The target is a MarR family transcriptional regulator from Bacteroidia, and the sequence shown may be only one domain of it.

Target sequence: MKNDQEHIQKSAGRYISELSRAAHVYFKYEFKQYGIGHAQIITLLFISRNEGLSQLELGTLLNLDKSSVTSQLSLLESNGFILRKKSETDGRILQLFITHKTKTLLEPLKHVFSNWTETLLKGFSEIERNILFDYFERMRSNAKDKLTQLKQDD

Starting binder, a 92-residue minibinder and the first reference: MEYEEISLEEFEELLEEAEDFIVKPIYLEDGSKLYISPIIDEDGEERYVKVRASTDEEVVEALNFIYANSGFFLDVAYAYFFDEDFEELVLQ

Predicted starting complex, target first:
Amino acid sequence: MKNDQEHIQKSAGRYISELSRAAHVYFKYEFKQYGIGHAQIITLLFISRNEGLSQLELGTLLNLDKSSVTSQLSLLESNGFILRKKSETDGRILQLFITHKTKTLLEPLKHVFSNWTETLLKGFSEIERNILFDYFERMRSNAKDKLTQLKQDD
Amino acid sequence: MEYEEISLEEFEELLEEAEDFIVKPIYLEDGSKLYISPIIDEDGEERYVKVRASTDEEVVEALNFIYANSGFFLDVAYAYFFDEDFEELVLQ
């Protein structure tokens, strides 16, 4: 609740910070119900986009050390989320693939994100939504331009 | 997960040692790993923490903690689902 009669100055940064915090809490609750950790979900997303990767290549993409990648993959394989297959070109290399179980897990994740948008925009008309997303894009562009300028001046 | 709160100054020093990536460990002399992260707690306060991990299980737990509490998970997931530029994600 905002008391307009106190002439409280509005801040875009304050609203953005508060909404970001709310999103963080929302997704923490939503992903708790999936039965795997956030790091495992990220690992599966990377493998899903890059099936056929080696463990070494995955570690590079995730910026993880070798033993951390090994720990993640062992957990995921034992729970049926990934498969490792020998490379046809180098039998010493194991290539990573997701399973059907993983595809079933990842499909509803997109709905968690769309449900958050619907929660925030409840009661907005389609016209209001279109205008709002135009404003978001303009703000993002302005921020990117400012940060580019600051990096050039630094 | 057991963590120790640290100052921003200490976080910045350790971040350089972690090669500027919060998911990369600092290797300690006893063979354990040290992870550092900004976090946002349930009250919305930004804090800086370090987490020691000595076993594979503790490494998994530390990474889960960082992804869940740092905002890093959402950055990666949004890029994956909505075709954002992946190069911006690796700049962290």

Every structure here, and every change in binding, is a computational model's prediction; none of it has been observed in an experiment.

## Round 1: V60A and L63Y

Two mutations on the binder's helix 2 are made together. In the reference, V60 packs against the target's S71, and L63 lies against the target's L64 and Q72. With both changes in place, computed binding goes down. A60 is left with only slight contact to the target's Q72 and L75, while Y63 rests on L64 and S68 and hydrogen-bonds to S68. The new hydrogen bond evidently does not pay for the whole change. Lost nonpolar contact at position 60 may contribute, but the pair cannot be separated. The reference stays as it was.

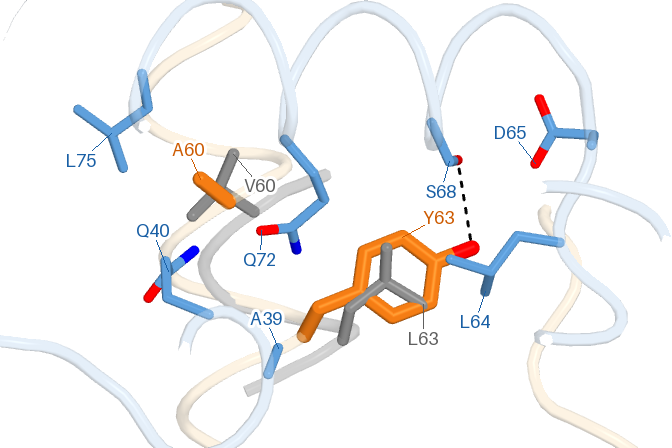
V60A and L63Y near the target's A39, Q40, L64, D65, S68, Q72 and L75; old side chains are gray, new ones orange and target residues blue. Each close-up shows one of several predicted models, with close polar atoms joined by dashes; the text counts only contacts that most of the models share.

## Round 2: E84R

E84 sits in a binder loop, where it forms a salt bridge with the target's R140. The mutation replaces its negative charge with a positive one. Computed binding is essentially unchanged, so the reference stands. R84 has no lasting contact with the target, as expected when like charges face each other. The salt bridge looks attractive in the model, yet losing it costs little, perhaps because a charge pair at this spot adds little overall.

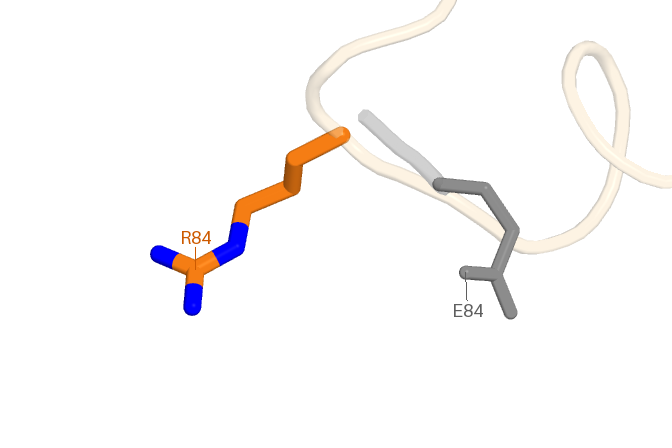
E84R, with the old binder laid onto the new pose; no target residue is close enough to be drawn.

## Round 3: P25F

P25, on the binder's first strand, packs against D65 in a target loop. The mutation exchanges a compact proline for a large aromatic ring. The mutant is a better predicted binder and becomes the new reference. F25 still packs on D65, while nearby F21 now reaches the target's L64 and D65, and the backbone of I22 pairs with that of N63. Y27 gives up its hydrogen bond to D65, and L63 its contact with L64. The likely gain is the ring's larger nonpolar surface, though the changes around it may matter as much.

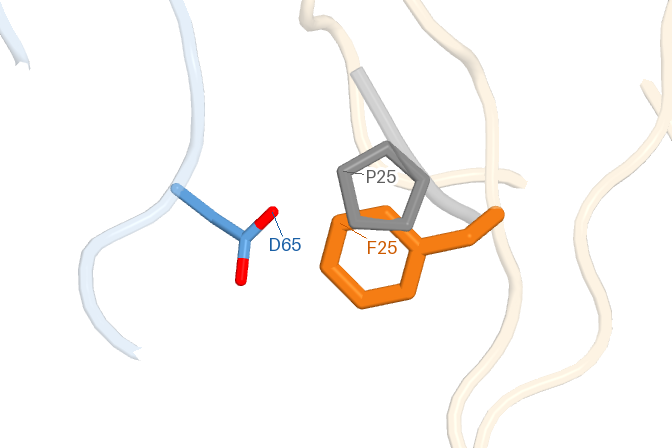
P25F beside the target's D65.

## Round 4: Y27D

With F25 in place, the binder's Y27, on the same strand, makes only light contact with the target's D65 and S67. The mutation puts a short, negatively charged side chain there. The model sees no real difference in binding, and the reference is kept. D27 has no steady contact with the target, and K33 loses its hydrogen bond to S68. A second negative charge near D65 might be expected to hurt, but the light contact it replaces may have been worth little.

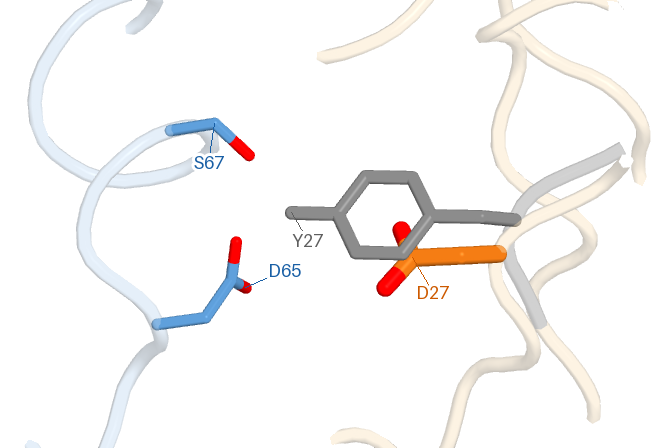
Y27D near the target's D65 and S67.

## Round 5: N64W and L74Y

Two helix positions change at once. N64, on helix 2, packs against the target's G37 and hydrogen-bonds to the backbone of A39 and Q40; L74, on helix 3, packs on F27 and F113. The double mutant is a far poorer predicted binder, and the reference does not move. The model no longer settles on a trustworthy placement for the complex, so no new contacts can be read. Tryptophan lacks asparagine's amide group, which may be part of the trouble, but this round cannot divide the blame between the two mutations.

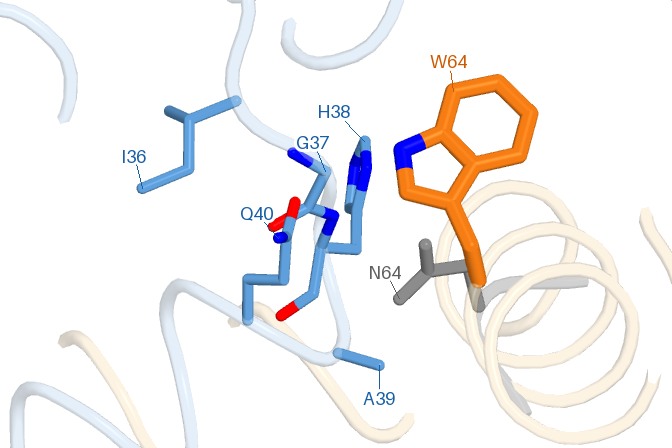
N64W, from the N64W and L74Y pair, near the target's I36, G37, H38, A39 and Q40.

## Round 6: V59T

V59 faces two target serines, S68 and S71, from the binder's helix 2. Threonine is close to valine in size but carries a hydroxyl group. Computed binding goes up, and V59T joins P25F in the reference. T59 packs on the same two serines, so the contact survives with a more polar partner, which may suit these neighbors better. No new hydrogen bond appears. Small shifts on helix 3, where Y78 meets F27 and F82 meets F113, could also play a part.

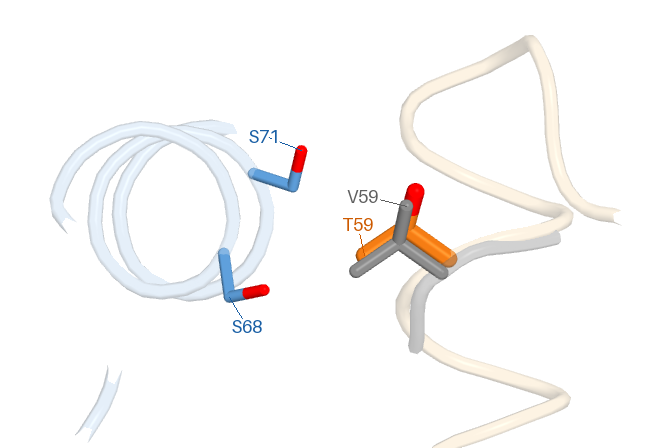
V59T beside the target's S68 and S71.

## Round 7: Y27D

The same mutation as in round 4 is now made in a reference that also carries T59. Y27 again touches the target's D65 and S67 only lightly. This time the mutant is a far poorer predicted binder, and Y27 stays. As before, D27 finds no steady contact and K33 loses its hydrogen bond to S68. Negative charge near D65 is a plausible problem, but the contacts do not explain why the penalty is large here and absent earlier. The effect of a mutation can depend on its background, and a single prediction can mislead.

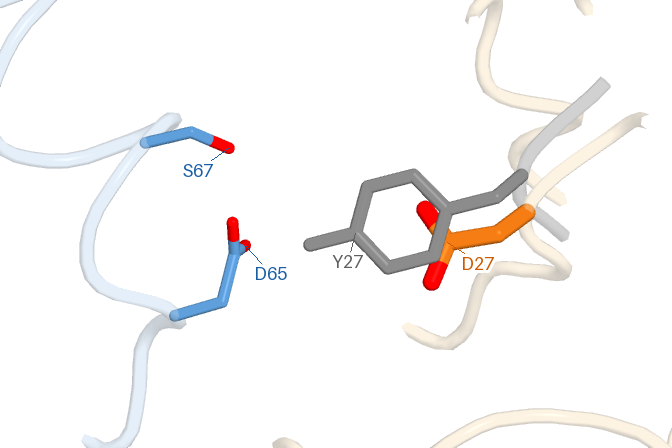
Y27D near the target's D65 and S67, in the background carrying T59.

## Round 8: F21W

F21, in a binder loop, packs on the target's N63, L64 and D65. The mutation swaps one aromatic side chain for a larger one. Computed binding goes down, so F21 remains. W21 covers the same three residues, but farther away Y80 loses its hydrogen bond to S48 and L74 its contact with F113. The bulkier ring may fit this already occupied site less comfortably.

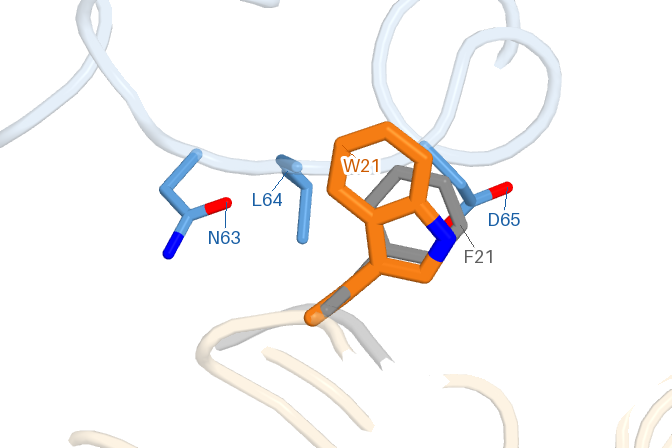
F21W against the target's N63, L64 and D65.

## Round 9: Y67T

On helix 2, the binder's Y67 lays its ring against the target's H38, A39 and I42. Threonine is much smaller and has no ring. The mutant is a poorer predicted binder, and the reference is unchanged. T67 still meets H38 and A39 but no longer reaches I42. The simplest reading is lost aromatic, largely nonpolar surface.

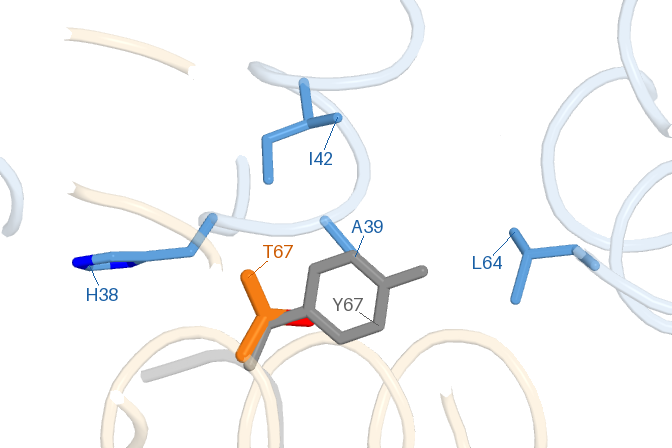
Y67T near the target's H38, A39, I42 and L64.

## Round 10: F72W and E87H

Neither binder residue has a steady contact with the target at the outset: F72 is on helix 3 and E87 on helix 4. Both change together. Computed binding goes up, and both mutations enter the reference alongside P25F and V59T. W72 still makes no steady contact, while H87 packs on the target's N63. Nearby, F86 reaches L62, and the backbone of I22 gains another hydrogen bond to N63. Replacing a negative charge with a ring able to pack may help, but the two mutations are never tested apart.

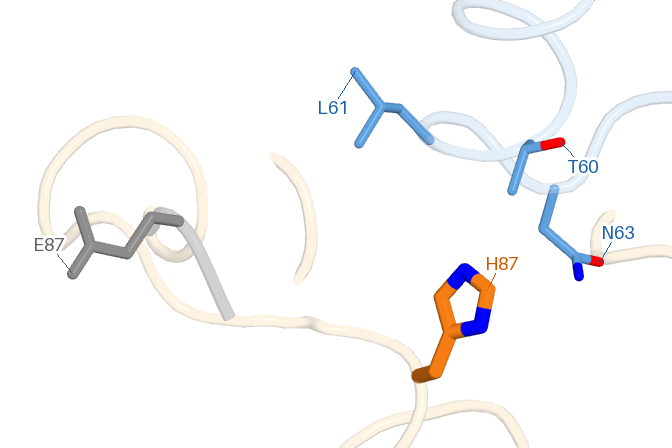
E87H, from the F72W and E87H pair, near the target's T60, L61 and N63, with the old binder laid onto the new pose.

## Round 11: D20S and S70H

Two loop residues of the binder change here. D20 only grazes the target's N63, whereas the backbone of S70 hydrogen-bonds to H24. Together the mutations make a far poorer predicted binder, and neither is kept. S20 has no steady contact, and H70 merely brushes H24, without the former hydrogen bond. Histidine's greater bulk may disturb the backbone there, although D20S cannot be excluded as a cause.

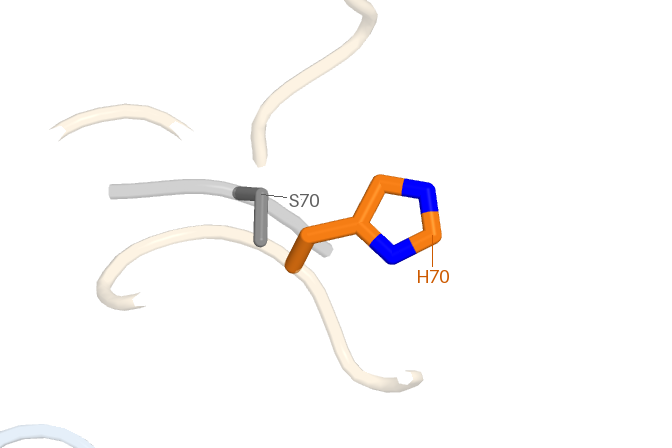
S70H, from the D20S and S70H pair; no target residue is close enough to be drawn.

## Round 12: A79W

A79 lies on the binder's helix 3 and does not steadily touch the target. The mutation replaces one of the smallest side chains with the largest. Computed binding goes down, and alanine stays. W79 makes no steady contact either, while F86 loses its packing on L62 and N63. The contacts alone do not settle the cause; so much added bulk may disturb the binder itself.

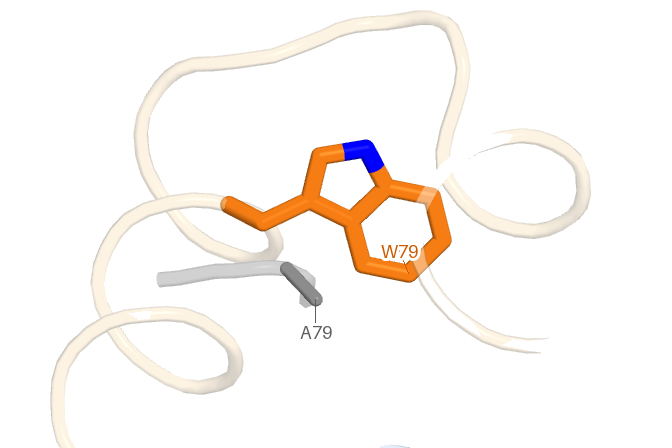
A79W on the binder's helix 3; no target residue is close enough to be drawn.

## Round 13: L63D

In the current reference, the binder's L63 packs on the target's Q72. The mutation turns this nonpolar side chain into a charged one. The result is a far poorer predicted binder, and L63 is retained. D63 does hydrogen-bond to S68, but the binder shifts on the target and F21 loses its contacts with N63, L64 and D65. A charge is costly to bury where leucine was packed, and one hydrogen bond probably does not repay that.

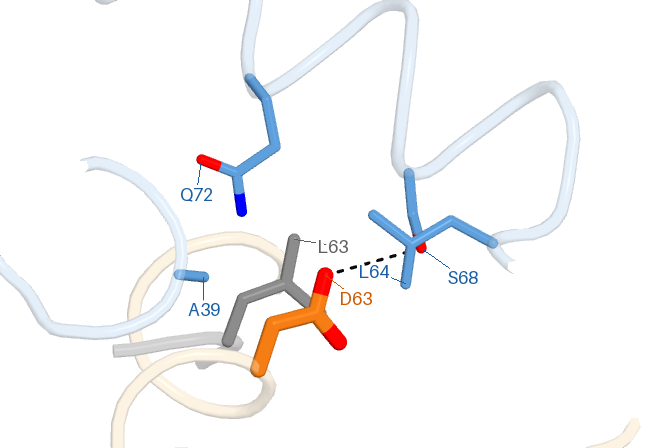
L63D near the target's A39, L64, S68 and Q72.

## Round 14: N64T

N64 packs on the target's G37 and hydrogen-bonds to the backbone of A39 and Q40, as well as to the side chain of Q40. Threonine is still polar but has no amide group. Computed binding falls sharply, and N64 stays. T64 packs on H38 and makes none of those hydrogen bonds; the binder also shifts, and F21 again loses its three contacts. This mutation stands alone, so the loss belongs to position 64, most likely through the missing amide.

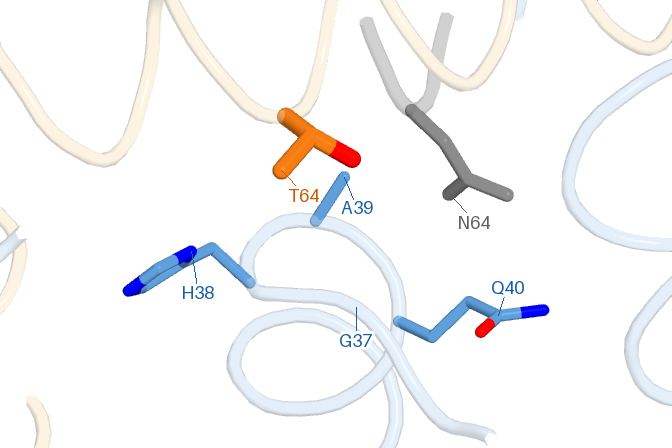
N64T near the target's G37, H38, A39 and Q40.

## Round 15: I22E

The binder's I22, in a loop, packs on the target's N63 and L64 while its backbone hydrogen-bonds with N63. Glutamate brings a negative charge to this spot. The mutant is a far poorer predicted binder, and the reference holds. E22 keeps the backbone pairing and some packing on N63, but it loses L64 and one hydrogen bond to N63. A charged group is a poor substitute for a nonpolar one beside a leucine.

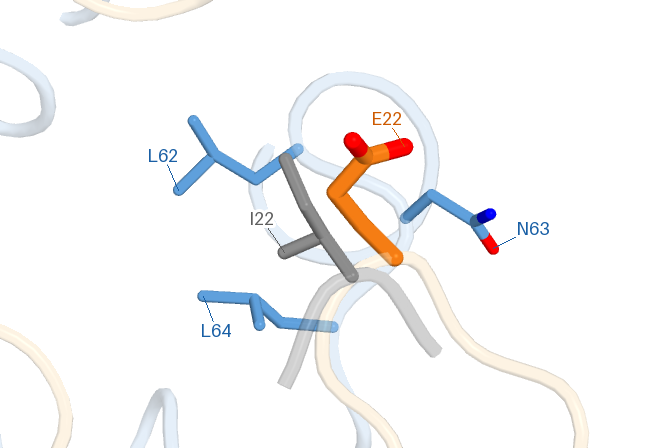
I22E near the target's L62, N63 and L64.

## Round 16: F86R

F86, on helix 4, packs on the target's L62 and N63. The mutation replaces its ring with a long, positively charged side chain. Predicted binding barely moves, and the reference is left alone. R86 has no steady contact with the target, and H87 loses its packing on N63 too. These contacts appear to add little, perhaps because the charged side chain can stay in water.

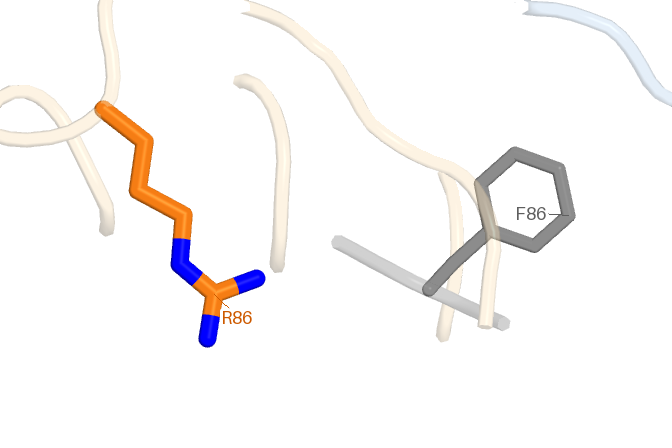
F86R, with the old binder laid onto the new pose; no target residue is close enough to be drawn.

## Round 17: Y78F

On helix 3, the binder's Y78 packs on the target's F27 and F113. The mutation removes only the hydroxyl group and keeps the ring. Computed binding goes down, and tyrosine stays. F78 packs on the same two phenylalanines, while F86 loses L62 and N63. The hydroxyl seems to matter, but no modelled hydrogen bond to the target shows how.

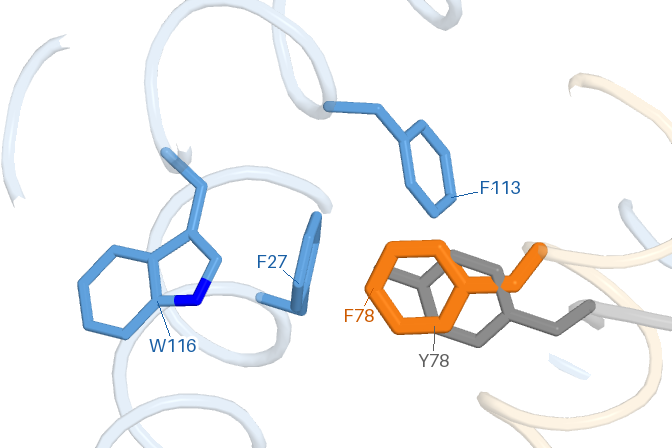
Y78F near the target's F27, F113 and W116.

## Round 18: E84L

The binder's E84 again pairs with the target's R140, and this mutation replaces its charge with a nonpolar side chain. Computed binding is about level with the reference, which remains in place. L84 makes no steady contact with the target, though H87 gains a hydrogen bond to the backbone of T60. As with arginine in round 2, losing the salt bridge brings no clear penalty.

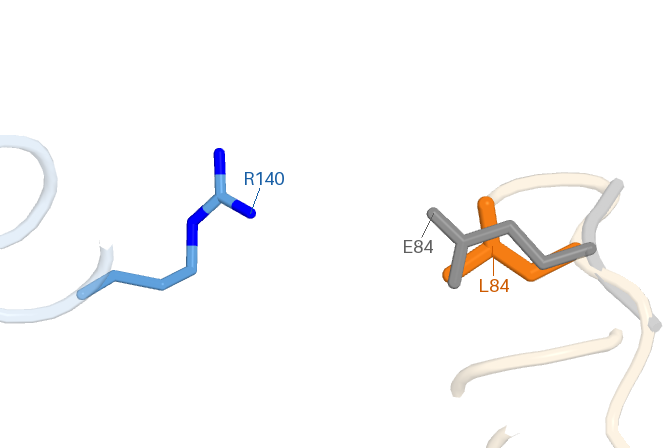
E84L near the target's R140.

## The final design

The best design overall is the reference set in round 10, carrying P25F, V59T, F72W and E87H. It is a far better predicted binder than the starting design.

Final binder sequence: MEYEEISLEEFEELLEEAEDFIVKFIYLEDGSKLYISPIIDEDGEERYVKVRASTDEETVEALNFIYANSGWFLDVAYAYFFDEDFHELVLQ

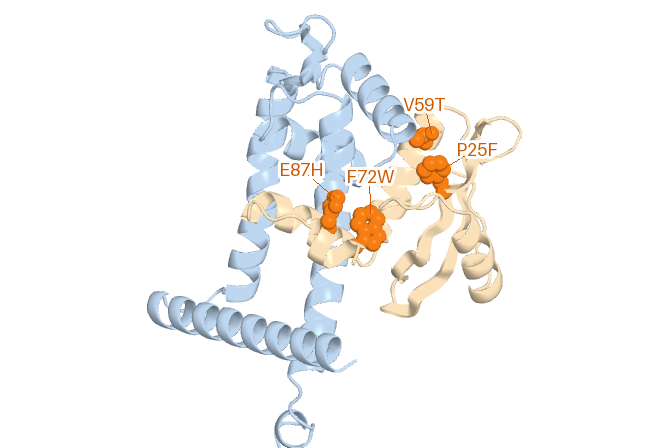
The whole final complex, with the target pale blue, the binder pale orange and the side chains that differ from the start shown as orange spheres.

## What this target wants from a binder

The predictions favor a binder whose helix 2 matches the target's mix of polar and nonpolar surface. Position 64 calls for asparagine, whose amide meets the target around A39 and Q40; threonine alone is costly there. Position 63 favors a nonpolar side chain, and aspartate is strongly disfavored. Position 67 favors a large aromatic ring over H38, A39 and I42. At position 59, facing S68 and S71, threonine is preferred to valine.

Around the target loop N63 to D65, the predictions favor phenylalanine at positions 21 and 25 and a nonpolar residue at 22. Negative charge is best avoided at 22 and treated with caution at 27, where the two trials disagree. K33, never varied, keeps a salt bridge with D65 in the final model.

On helix 3, tyrosine at 78 is favored against F27 and F113, and position 79 should stay small even though it does not touch the target. Tryptophan at 72 and histidine at 87 are supported only as a pair.

Positions 84 and 86 tolerate change, so a visible contact is not always a valuable one. The main things to avoid are charge in place of packed nonpolar side chains, the loss of N64's hydrogen bonds, and added bulk where space is already taken.